Notes on a minibinder for a MarR-family transcriptional regulator

The most distinctive residue of this site is a phenylalanine at the tip of an exposed loop, with a histidine beside it. Together they offer a greasy, aromatic knob that a binder can grip from several sides. The target is a MarR family winged helix-turn-helix transcriptional regulator from Actinoplanes; proteins of this family bind DNA and control transcription. Everything below, the structures as well as the binding effects, was computed and not measured.

Target sequence: MGGNGGRIGLSTALVRAAFLVNGAYAENSREFGISSQQGQLLCCLRAQPFGMGDLSVVLGLAKSTVTGLVNNLERDGLVRREAGFHDSRVVSVALTERGREVADGFYTKTKRQIEQFPASLTAAELETLTSLLARVAQDNNVSAIFMDVDATDA
Starting binder, 94 residues: SKLSEEDQALFDEAEDLIEQLKERREAGELDDEMKRKLRRLYKITKKLFLKRLSNREPFRLRREYYKIEYKLKKAYNKKNGIETDDDANEAYYR

Co-folded model of the target and the binder:
Amino acid sequence: MGGNGGRIGLSTALVRAAFLVNGAYAENSREFGISSQQGQLLCCLRAQPFGMGDLSVVLGLAKSTVTGLVNNLERDGLVRREAGFHDSRVVSVALTERGREVADGFYTKTKRQIEQFPASLTAAELETLTSLLARVAQDNNVSAIFMDVDATDA
Amino acid sequence: SKLSEEDQALFDEAEDLIEQLKERREAGELDDEMKRKLRRLYKITKKLFLKRLSNREPFRLRREYYKIEYKLKKAYNKKNGIETDDDANEAYYR
Repeated sequence: MGGNGGRIGLSTALVRAAFLVNGAYAENSREFGISSQQGQLLCCLRAQPFGMGDLSVVLGLAKSTVTGLVNNLERDGLVRREAGFHDSRVVSVALTERGREVADGFYTKTKRQIEQFPASLTAAELETLTSLLARVAQDNNVSAIFMDVDATDA
Repeated sequence: SKLSEEDQALFDEAEDLIEQLKERREAGELDDEMKRKLRRLYKITKKLFLKRLSNREPFRLRREYYKIEYKLKKAYNKKNGIETDDDANEAYYR
């Protein structure tokens, strides 16, 4: 039995699923001329602006890393820092018009690619897989990261 | 999952502040009471956001905060004849 493919354990299955998702991000970020981490940051900003500290938490990245990403994206005209109206110490990061075009394109293509990964699953299997993964995320207090949870639910 | 009693109280306070701020934001005034409410709302939404809850309510509250601040800024600038620069937040909240 050279292949025990049907017998891989949970951790191997999750690592391989993460590899697929990371691969889609890497491939599409290259197409859009951004890094994978920049792509993730832009996707977070599609629904709303975030503070620098907020982005660090959402992305699971050190503050210095987020600062570098934002600096580069701002230099490229894709995001802007906006000072808070009532308190200039409160700074948000927001998409520019060009940044939104890039973020939307990157998001849409990446989402389509990811959604094609389980092509051999029945509708019932897909529903179960989705429910189980959602529960795992909930049990580990993973925030509802906003690739786009409501833009397509009209 | 289930919010603690403390978290639910913070959520309820945030909703109340949002309602009060929405009632006054179009007047374009930023007095000390408005500043206190905005600072309190920011503090609450940050605290709930950092709890990394597995639902979208903390994110929704944070979005409401940014929307209120943007609309207040717009009303304030219009009332006082202040020409606004391009503001990247505008696309989120037109």

The knob is the target's Phe85 and His86. In the starting model, helices 2 and 3 of the binder surrounded it. Further along, the same helices met the target's Phe50, Asp54, Val57 and Val58, while helix 4 lay near the target's Arg80, Glu82 and Leu95. Each mutant below is compared with the parent sequence, meaning the best design up to that point. Its substitutions were carried forward only where the text says so.

1. The first mutant carried Y92F, in helix 4. Tyr92 hydrogen-bonded through its side chain to the backbone of the target's Leu45 and Leu95, and packed against Leu45, Ala47, Gln48, Pro49 and Ala94. Predicted binding was reduced, and the parent sequence stayed. Phe92 still lay against Ala47, Gln48 and Pro49, but both hydrogen bonds were gone. The likely reason is the missing hydroxyl, since phenylalanine has no polar group to replace it.

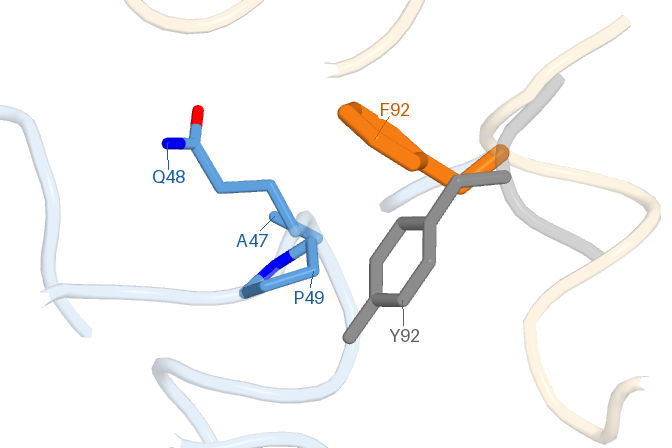
Y92F in the binder, with the old side chain in gray, the new one in orange and the target's Ala47, Gln48 and Pro49 in blue. In every panel, a dashed line is a polar contact in that particular model; the text counts only contacts that most of the models share.

2. Next came E15K in helix 1 and A88D at the start of helix 4. Glu15 had no steady contact with the target; Ala88 made a backbone hydrogen bond to Glu82 and packed on it. Predicted binding was essentially unchanged, so neither substitution was kept. Lys15 also touched nothing. Asp88 formed a salt bridge with the target's Arg80, but sat close to Glu97, which has the same charge. That attraction and repulsion may have roughly cancelled.

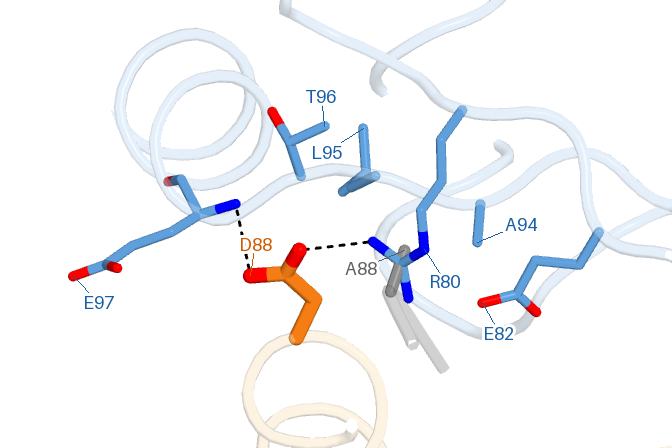
A88D in the binder, near the target's Arg80, Glu82 and Glu97.

3. This mutant combined R62N and Y76M, both in helix 3. Arg62 made a salt bridge with the target's Asp54, and Tyr76 packed on Phe85. The computed effect was strongly negative, and the parent sequence was retained. The model of the mutant was too uncertain for its new contacts to be read. Losing a positive charge opposite Asp54 and an aromatic ring beside Phe85 would fit the result, but the two effects cannot be separated.

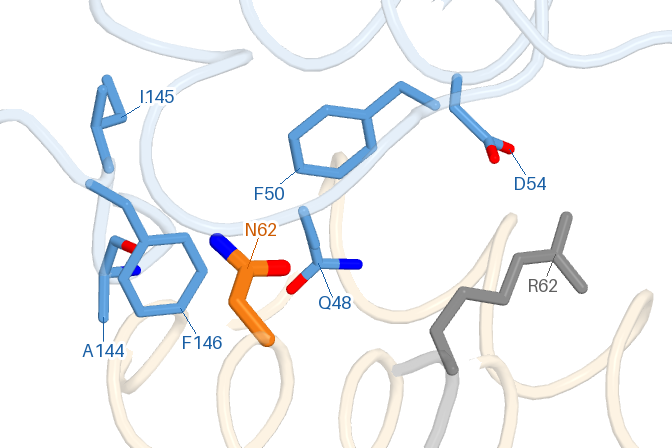
R62N in the binder, laid onto the earlier pose, near the target's Phe50 and Asp54.

4. R62F was then paired with Y92F. The parent sequence still had Arg62 bridged to Asp54, and Tyr92 bonded to the backbone of Leu45 and Leu95. Computed binding moved neither up nor down to any real extent, and the parent sequence stood. Phe62 packed on the target's Phe50, while the binder's Lys46 took up a salt bridge with Asp54. Phe92 kept only Ala47 and Gln48. Since Y92F alone had looked unfavorable, the new aromatic contact at 62 may have offset its cost.

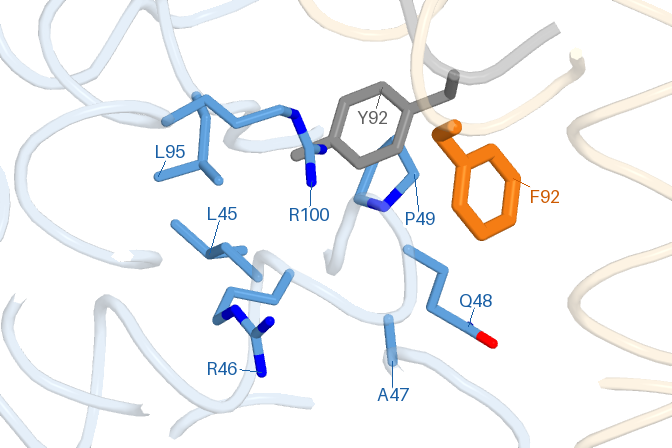
Y92F in the binder, near the target's Leu45, Ala47, Gln48 and Leu95.

5. R52Y changed the loop between helices 2 and 3. Arg52 had packed on the target's Val57 and hydrogen-bonded to its backbone. The substitution was predicted to improve binding, and it was carried into the parent sequence. Tyr52 itself made only a marginal contact with Asn141, which does not explain the gain. Its neighbors changed more: Leu53 and Ser54 both formed backbone hydrogen bonds to Asn141, and Leu53 packed on Ser143. The benefit may therefore have come through the loop as a whole.

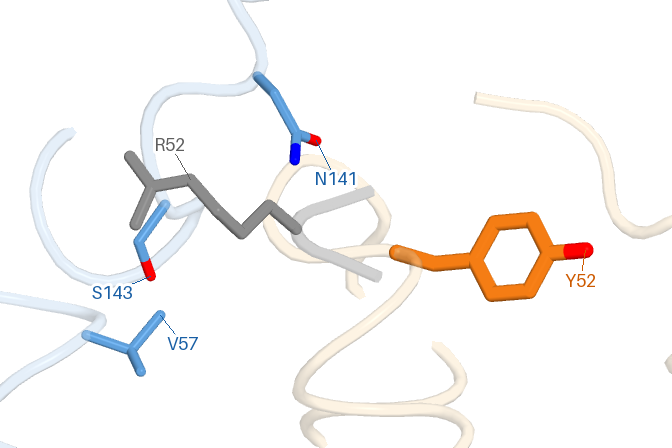
R52Y in the binder's loop, near the target's Val57, Asn141 and Ser143.

6. E15L and R62K were tested together. Glu15 faced no target residue, and Arg62 held its salt bridge with Asp54. No clear change in predicted binding resulted, and the parent sequence was left as it was. Leu15 remained without a partner. Lys62 kept the salt bridge and also packed on Phe50, which is plausible for one positively charged side chain replacing another.

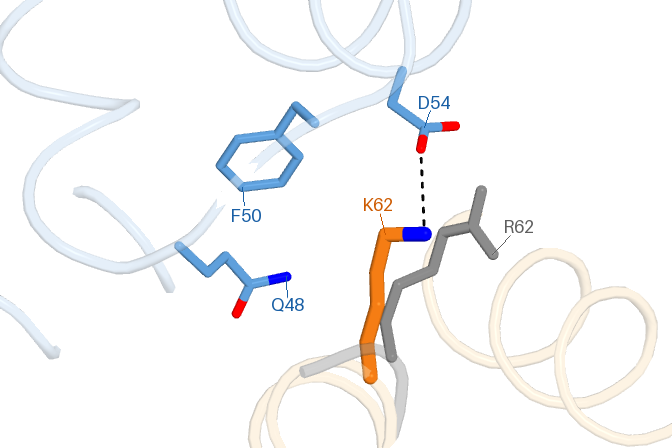
R62K in the binder, near the target's Gln48, Phe50 and Asp54.

7. R62F returned, this time with A88E. Arg62 was bridged to Asp54; Ala88 made its backbone hydrogen bond to Glu82 and packed on Glu82 and Ala94. Computed binding went up, and both substitutions joined the parent sequence. Phe62 packed on Phe50 and Asp54, with Lys46 again bridging Asp54. Glu88 formed a salt bridge with Arg80 and packed on Arg80 and Thr96. Aromatic packing at one end and opposite charges at the other both fit the gain, though their shares are unknown.

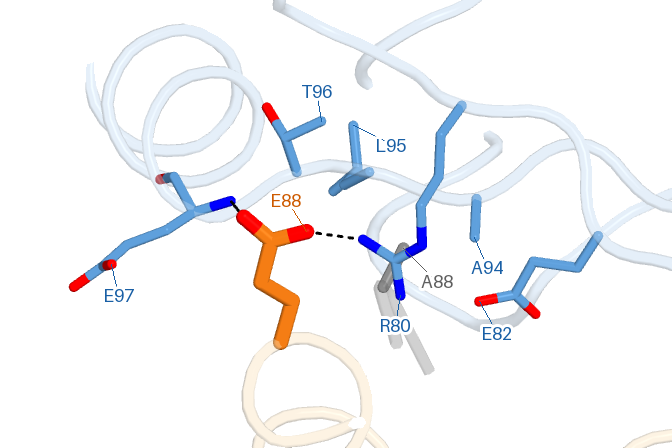
A88E in the binder, near the target's Arg80, Glu82 and Thr96.

8. The following mutant made two neighboring changes in helix 3, F62I and R63L. Phe62 packed on Phe50 and Asp54; Arg63 packed on Gln48 and made a backbone hydrogen bond to it. Predicted binding was sharply reduced, and the parent sequence was kept. Ile62 only grazed Asp54, while Leu63 packed on Gln48 and Phe50. The whole binder also shifted, and Phe49 lost its contact with Phe50. The loss of the aromatic ring at 62 may have contributed, but the pair was not separated.

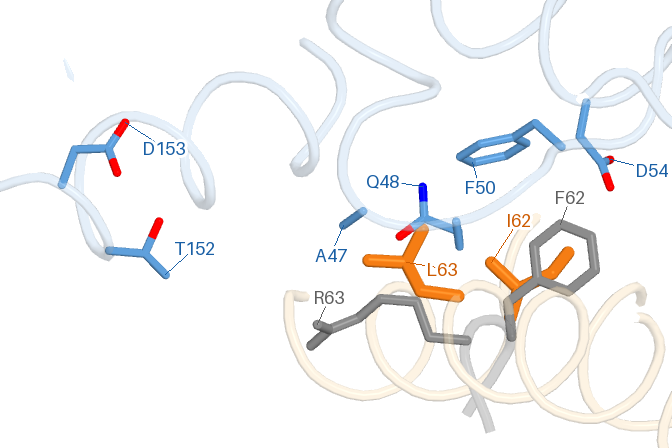
F62I and R63L in the binder, near the target's Gln48, Phe50 and Asp54.

9. Y52N and F62R came next. Tyr52 made its slight contact with Asn141, and Phe62 packed on Phe50 and Asp54. This combination was expected to hurt binding, and the parent sequence held. Asn52 touched Asn141 as lightly as before. Arg62 regained the salt bridge with Asp54 but gave up Phe50, while Lys46 lost its own bridge to Asp54. One charged contact thus seems to have replaced another at the expense of aromatic packing, although Y52N may also have played a part.

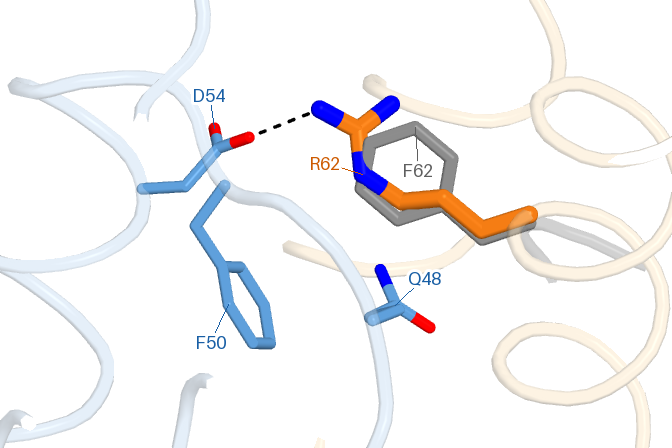
F62R in the binder, near the target's Gln48, Phe50 and Asp54.

10. E15L was tried by itself. Glu15, in helix 1, had no steady contact with the target. The predicted effect was close to nil, and the parent sequence did not change. Leu15 found no contact either, which fits a position facing away from the interface.

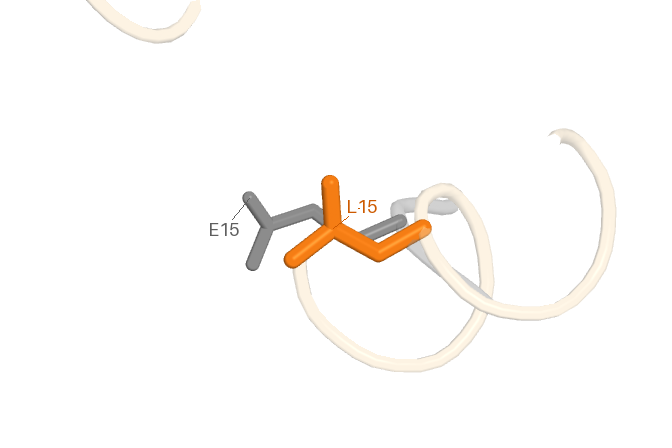
E15L in helix 1 of the binder, with no target residue close enough to be drawn.

11. Here E26K, in helix 1, was combined with Y65F, in helix 3. Glu26 had no steady target contact; Tyr65 packed on His86 and hydrogen-bonded to it. Predicted binding was improved, and both substitutions entered the parent sequence. Lys26 still touched nothing. Phe65 gave up the hydrogen bond but kept its packing on His86, and Met34, Lys35 and Leu38 now packed on Phe85. Closer packing around the knob is a reasonable explanation, but any contribution from E26K cannot be read from the contacts.

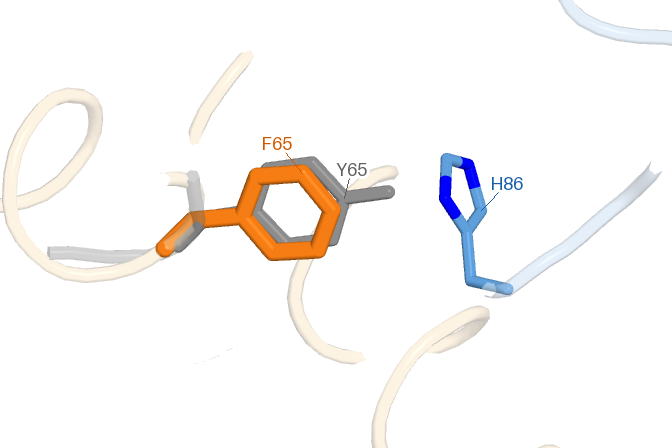
Y65F in the binder, beside the target's His86.

12. F49G and R63Y were introduced together. Phe49, in helix 2, packed on Phe50 and Val58, while Arg63 had only light contact with Ala47 and Gln48. Computed binding went down, and the parent sequence remained in place. Gly49 reached nothing. Tyr63 packed on Ala47 and Ala154, and the binder's Leu53 and Phe59 moved onto Val58. Those new contacts apparently did not make up for the large hydrophobic side chain missing at 49.

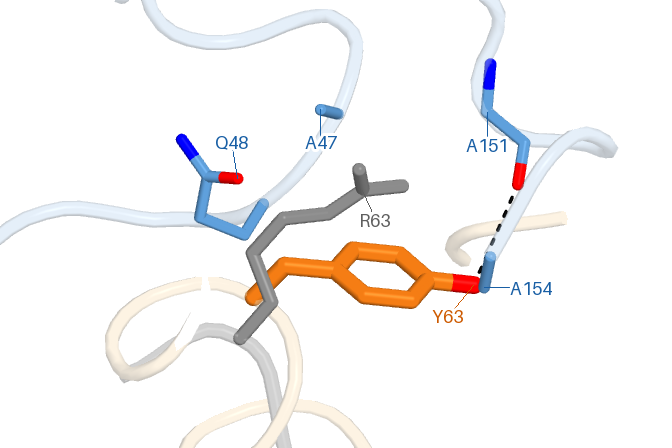
R63Y in the binder, near the target's Ala47, Gln48 and Ala154.

13. K35R, in helix 2, was joined by F65V, in helix 3. Lys35 packed on Phe85, and Phe65 packed on His86. The pair was predicted to impair binding and was not adopted. Arg35 barely reached Phe85, and Val65 had no steady contact at all. Met34 also came away from Phe85. Valine is smaller than phenylalanine and has no ring, which may explain the empty space beside His86.

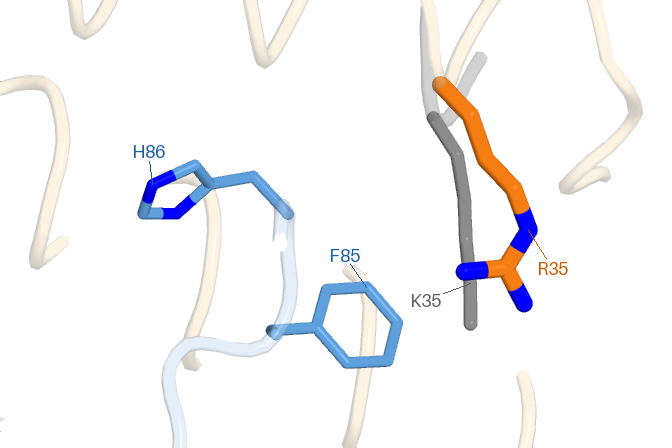
K35R in the binder, near the target's Phe85 and His86.

14. L53P, in the loop, was paired with L72A, in helix 3. Leu53 packed on Val57 and Ser143 and shared a backbone-to-backbone hydrogen bond with Ala144; Leu72 made slight contact with Phe85. A large drop in predicted binding followed, and the parent sequence was retained. Pro53 kept the hydrogen bond but not the packing, whereas Ala72 did pack on Phe85. The smaller side chain at 53 is the likelier source of the loss, though L72A cannot be ruled out.

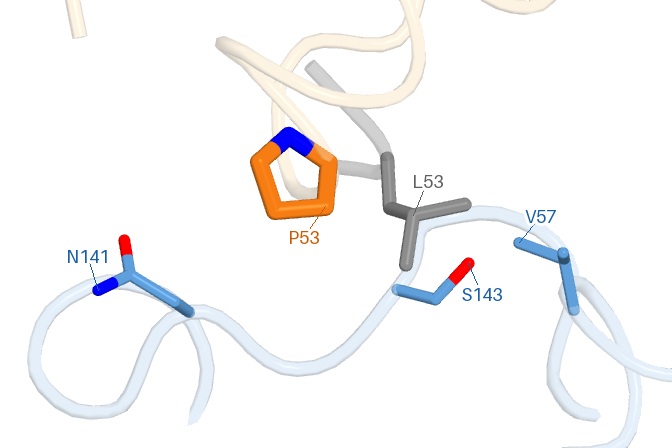
L53P in the binder's loop, near the target's Val57, Asn141 and Ser143.

15. L38N and E69P both altered the grip on the knob. Leu38 packed on Phe85 and His86. Glu69 packed on the same two residues, and its side chain hydrogen-bonded to the backbone of both and to His86 itself. The computed effect was severely negative, leaving the parent sequence unchanged. Asn38 hardly touched His86, and Pro69 kept its packing but none of the hydrogen bonds. Proline's side chain has no polar group to restore them, a likely part of the loss.

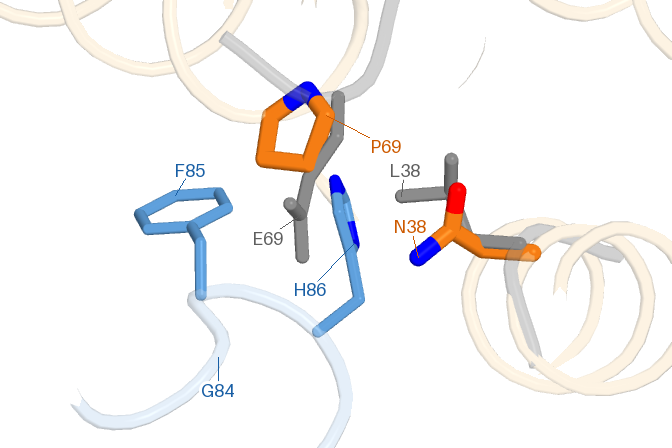
L38N and E69P in the binder, near the target's Phe85 and His86.

16. N89Q lengthened a polar side chain in helix 4. Asn89 hydrogen-bonded to the target's Arg80 and Glu82. Predicted binding came out about level, and the parent sequence was kept. Gln89 held on to Glu82 and packed against it, but lost Arg80. The two amides have the same chemistry, so a trade of this kind could well be neutral.

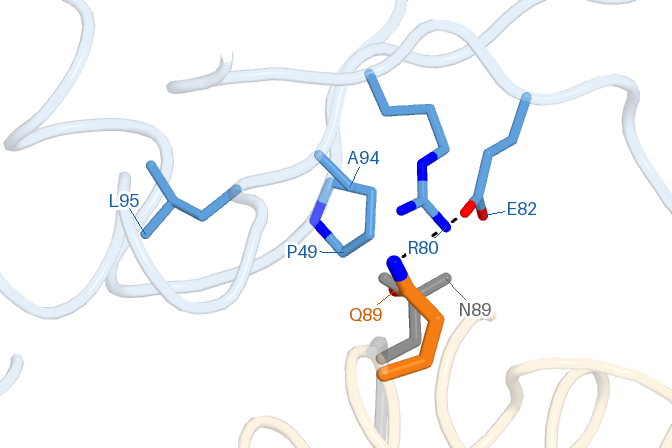
N89Q in the binder, near the target's Arg80 and Glu82.

17. A91W put a large aromatic residue in helix 4, where Ala91 had packed on Arg100. It was expected neither to help nor to hurt noticeably, and it was not carried forward. Trp91 packed on Arg46, Leu95 and Arg100, but the adjacent Tyr92 lost its packing on Leu45 and Arg100. The bulk gained at 91 may simply have displaced contacts made by its neighbor.

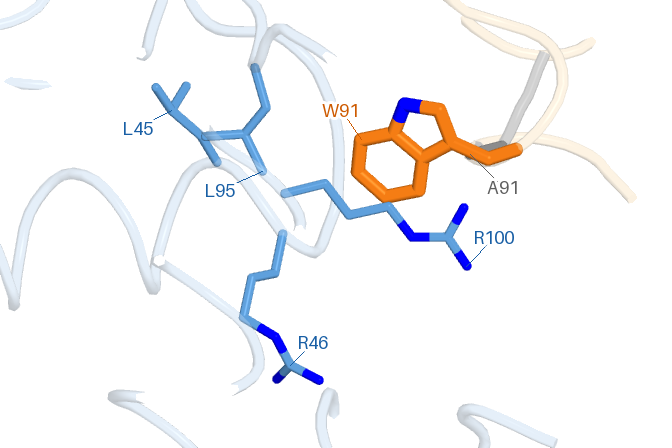
A91W in the binder, near the target's Arg46, Leu95 and Arg100.

18. L50Q, in helix 2, was combined with Y92D, in helix 4. Leu50 packed on Val57. Tyr92 hydrogen-bonded to the backbone of Leu45 and Leu95 and packed on Leu45, Ala47, Gln48, Pro49 and Arg100. Predicted binding was reduced, and the parent sequence stood. Gln50 and Asp92 each kept only a faint contact, with Val57 and Arg100 respectively, and the binder shifted. A small charged residue cannot replace the broad packing of tyrosine, which probably accounts for part of the loss.

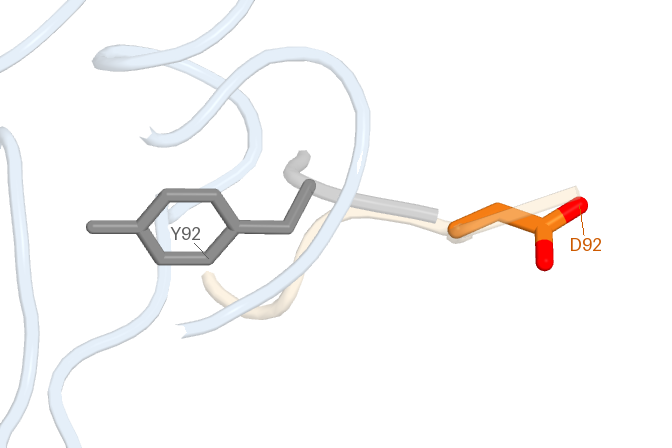
Y92D in the binder, with the old binder laid onto the new pose and no target residue close enough to be drawn.

The best design overall was the E26K and Y65F mutant, which also carried R52Y, R62F and A88E. Its predicted binding was far better than that of the starting design.

Final binder: SKLSEEDQALFDEAEDLIEQLKERRKAGELDDEMKRKLRRLYKITKKLFLKYLSNREPFRLFREFYKIEYKLKKAYNKKNGIETDDDENEAYYR

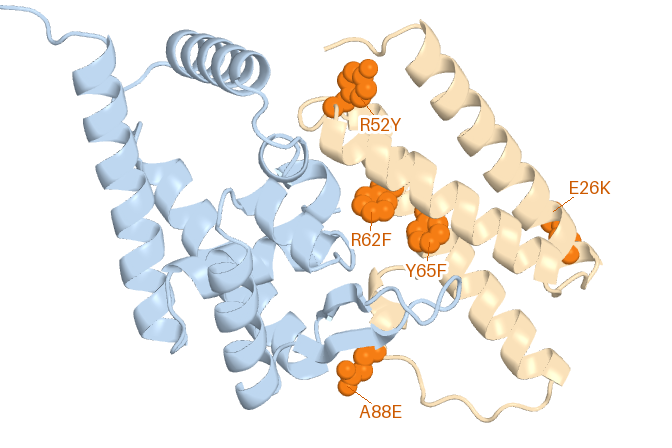
The whole final complex, with the target in pale blue, the binder in pale orange and the side chains that differ from the start shown as orange spheres.

What this target wants from a binder, as far as the predictions go, is a firm hold on the Phe85 and His86 knob. They favor hydrophobic packing from Leu38, an aromatic residue at 65 and a hydrogen-bonding glutamate at 69. Valine at 65, and asparagine at 38 with proline at 69, appeared only in weaker pairs, so the individual costs remain uncertain.

Around Phe50, Val57 and Val58, the predictions favor large hydrophobic side chains at 49, 50 and 53. Glycine, glutamine and proline there each came with a loss, though always alongside a second substitution. At 62, phenylalanine can pack on Phe50 while Lys46 serves Asp54; arginine or lysine can bridge Asp54 directly. Asparagine and isoleucine at 62 are best avoided, with the caution that both were tested in pairs.

On helix 4, Tyr92 is worth keeping whole: removing its hydroxyl alone was predicted to weaken binding. Glutamate at 88 suits Arg80, and was favored in combination with R62F. Positions 89 and 91 tolerated the changes tried. In the loop, tyrosine at 52 was favored over arginine on its own, for reasons its direct contacts do not show. Position 15 faces no target residue, and changing it alone gained nothing.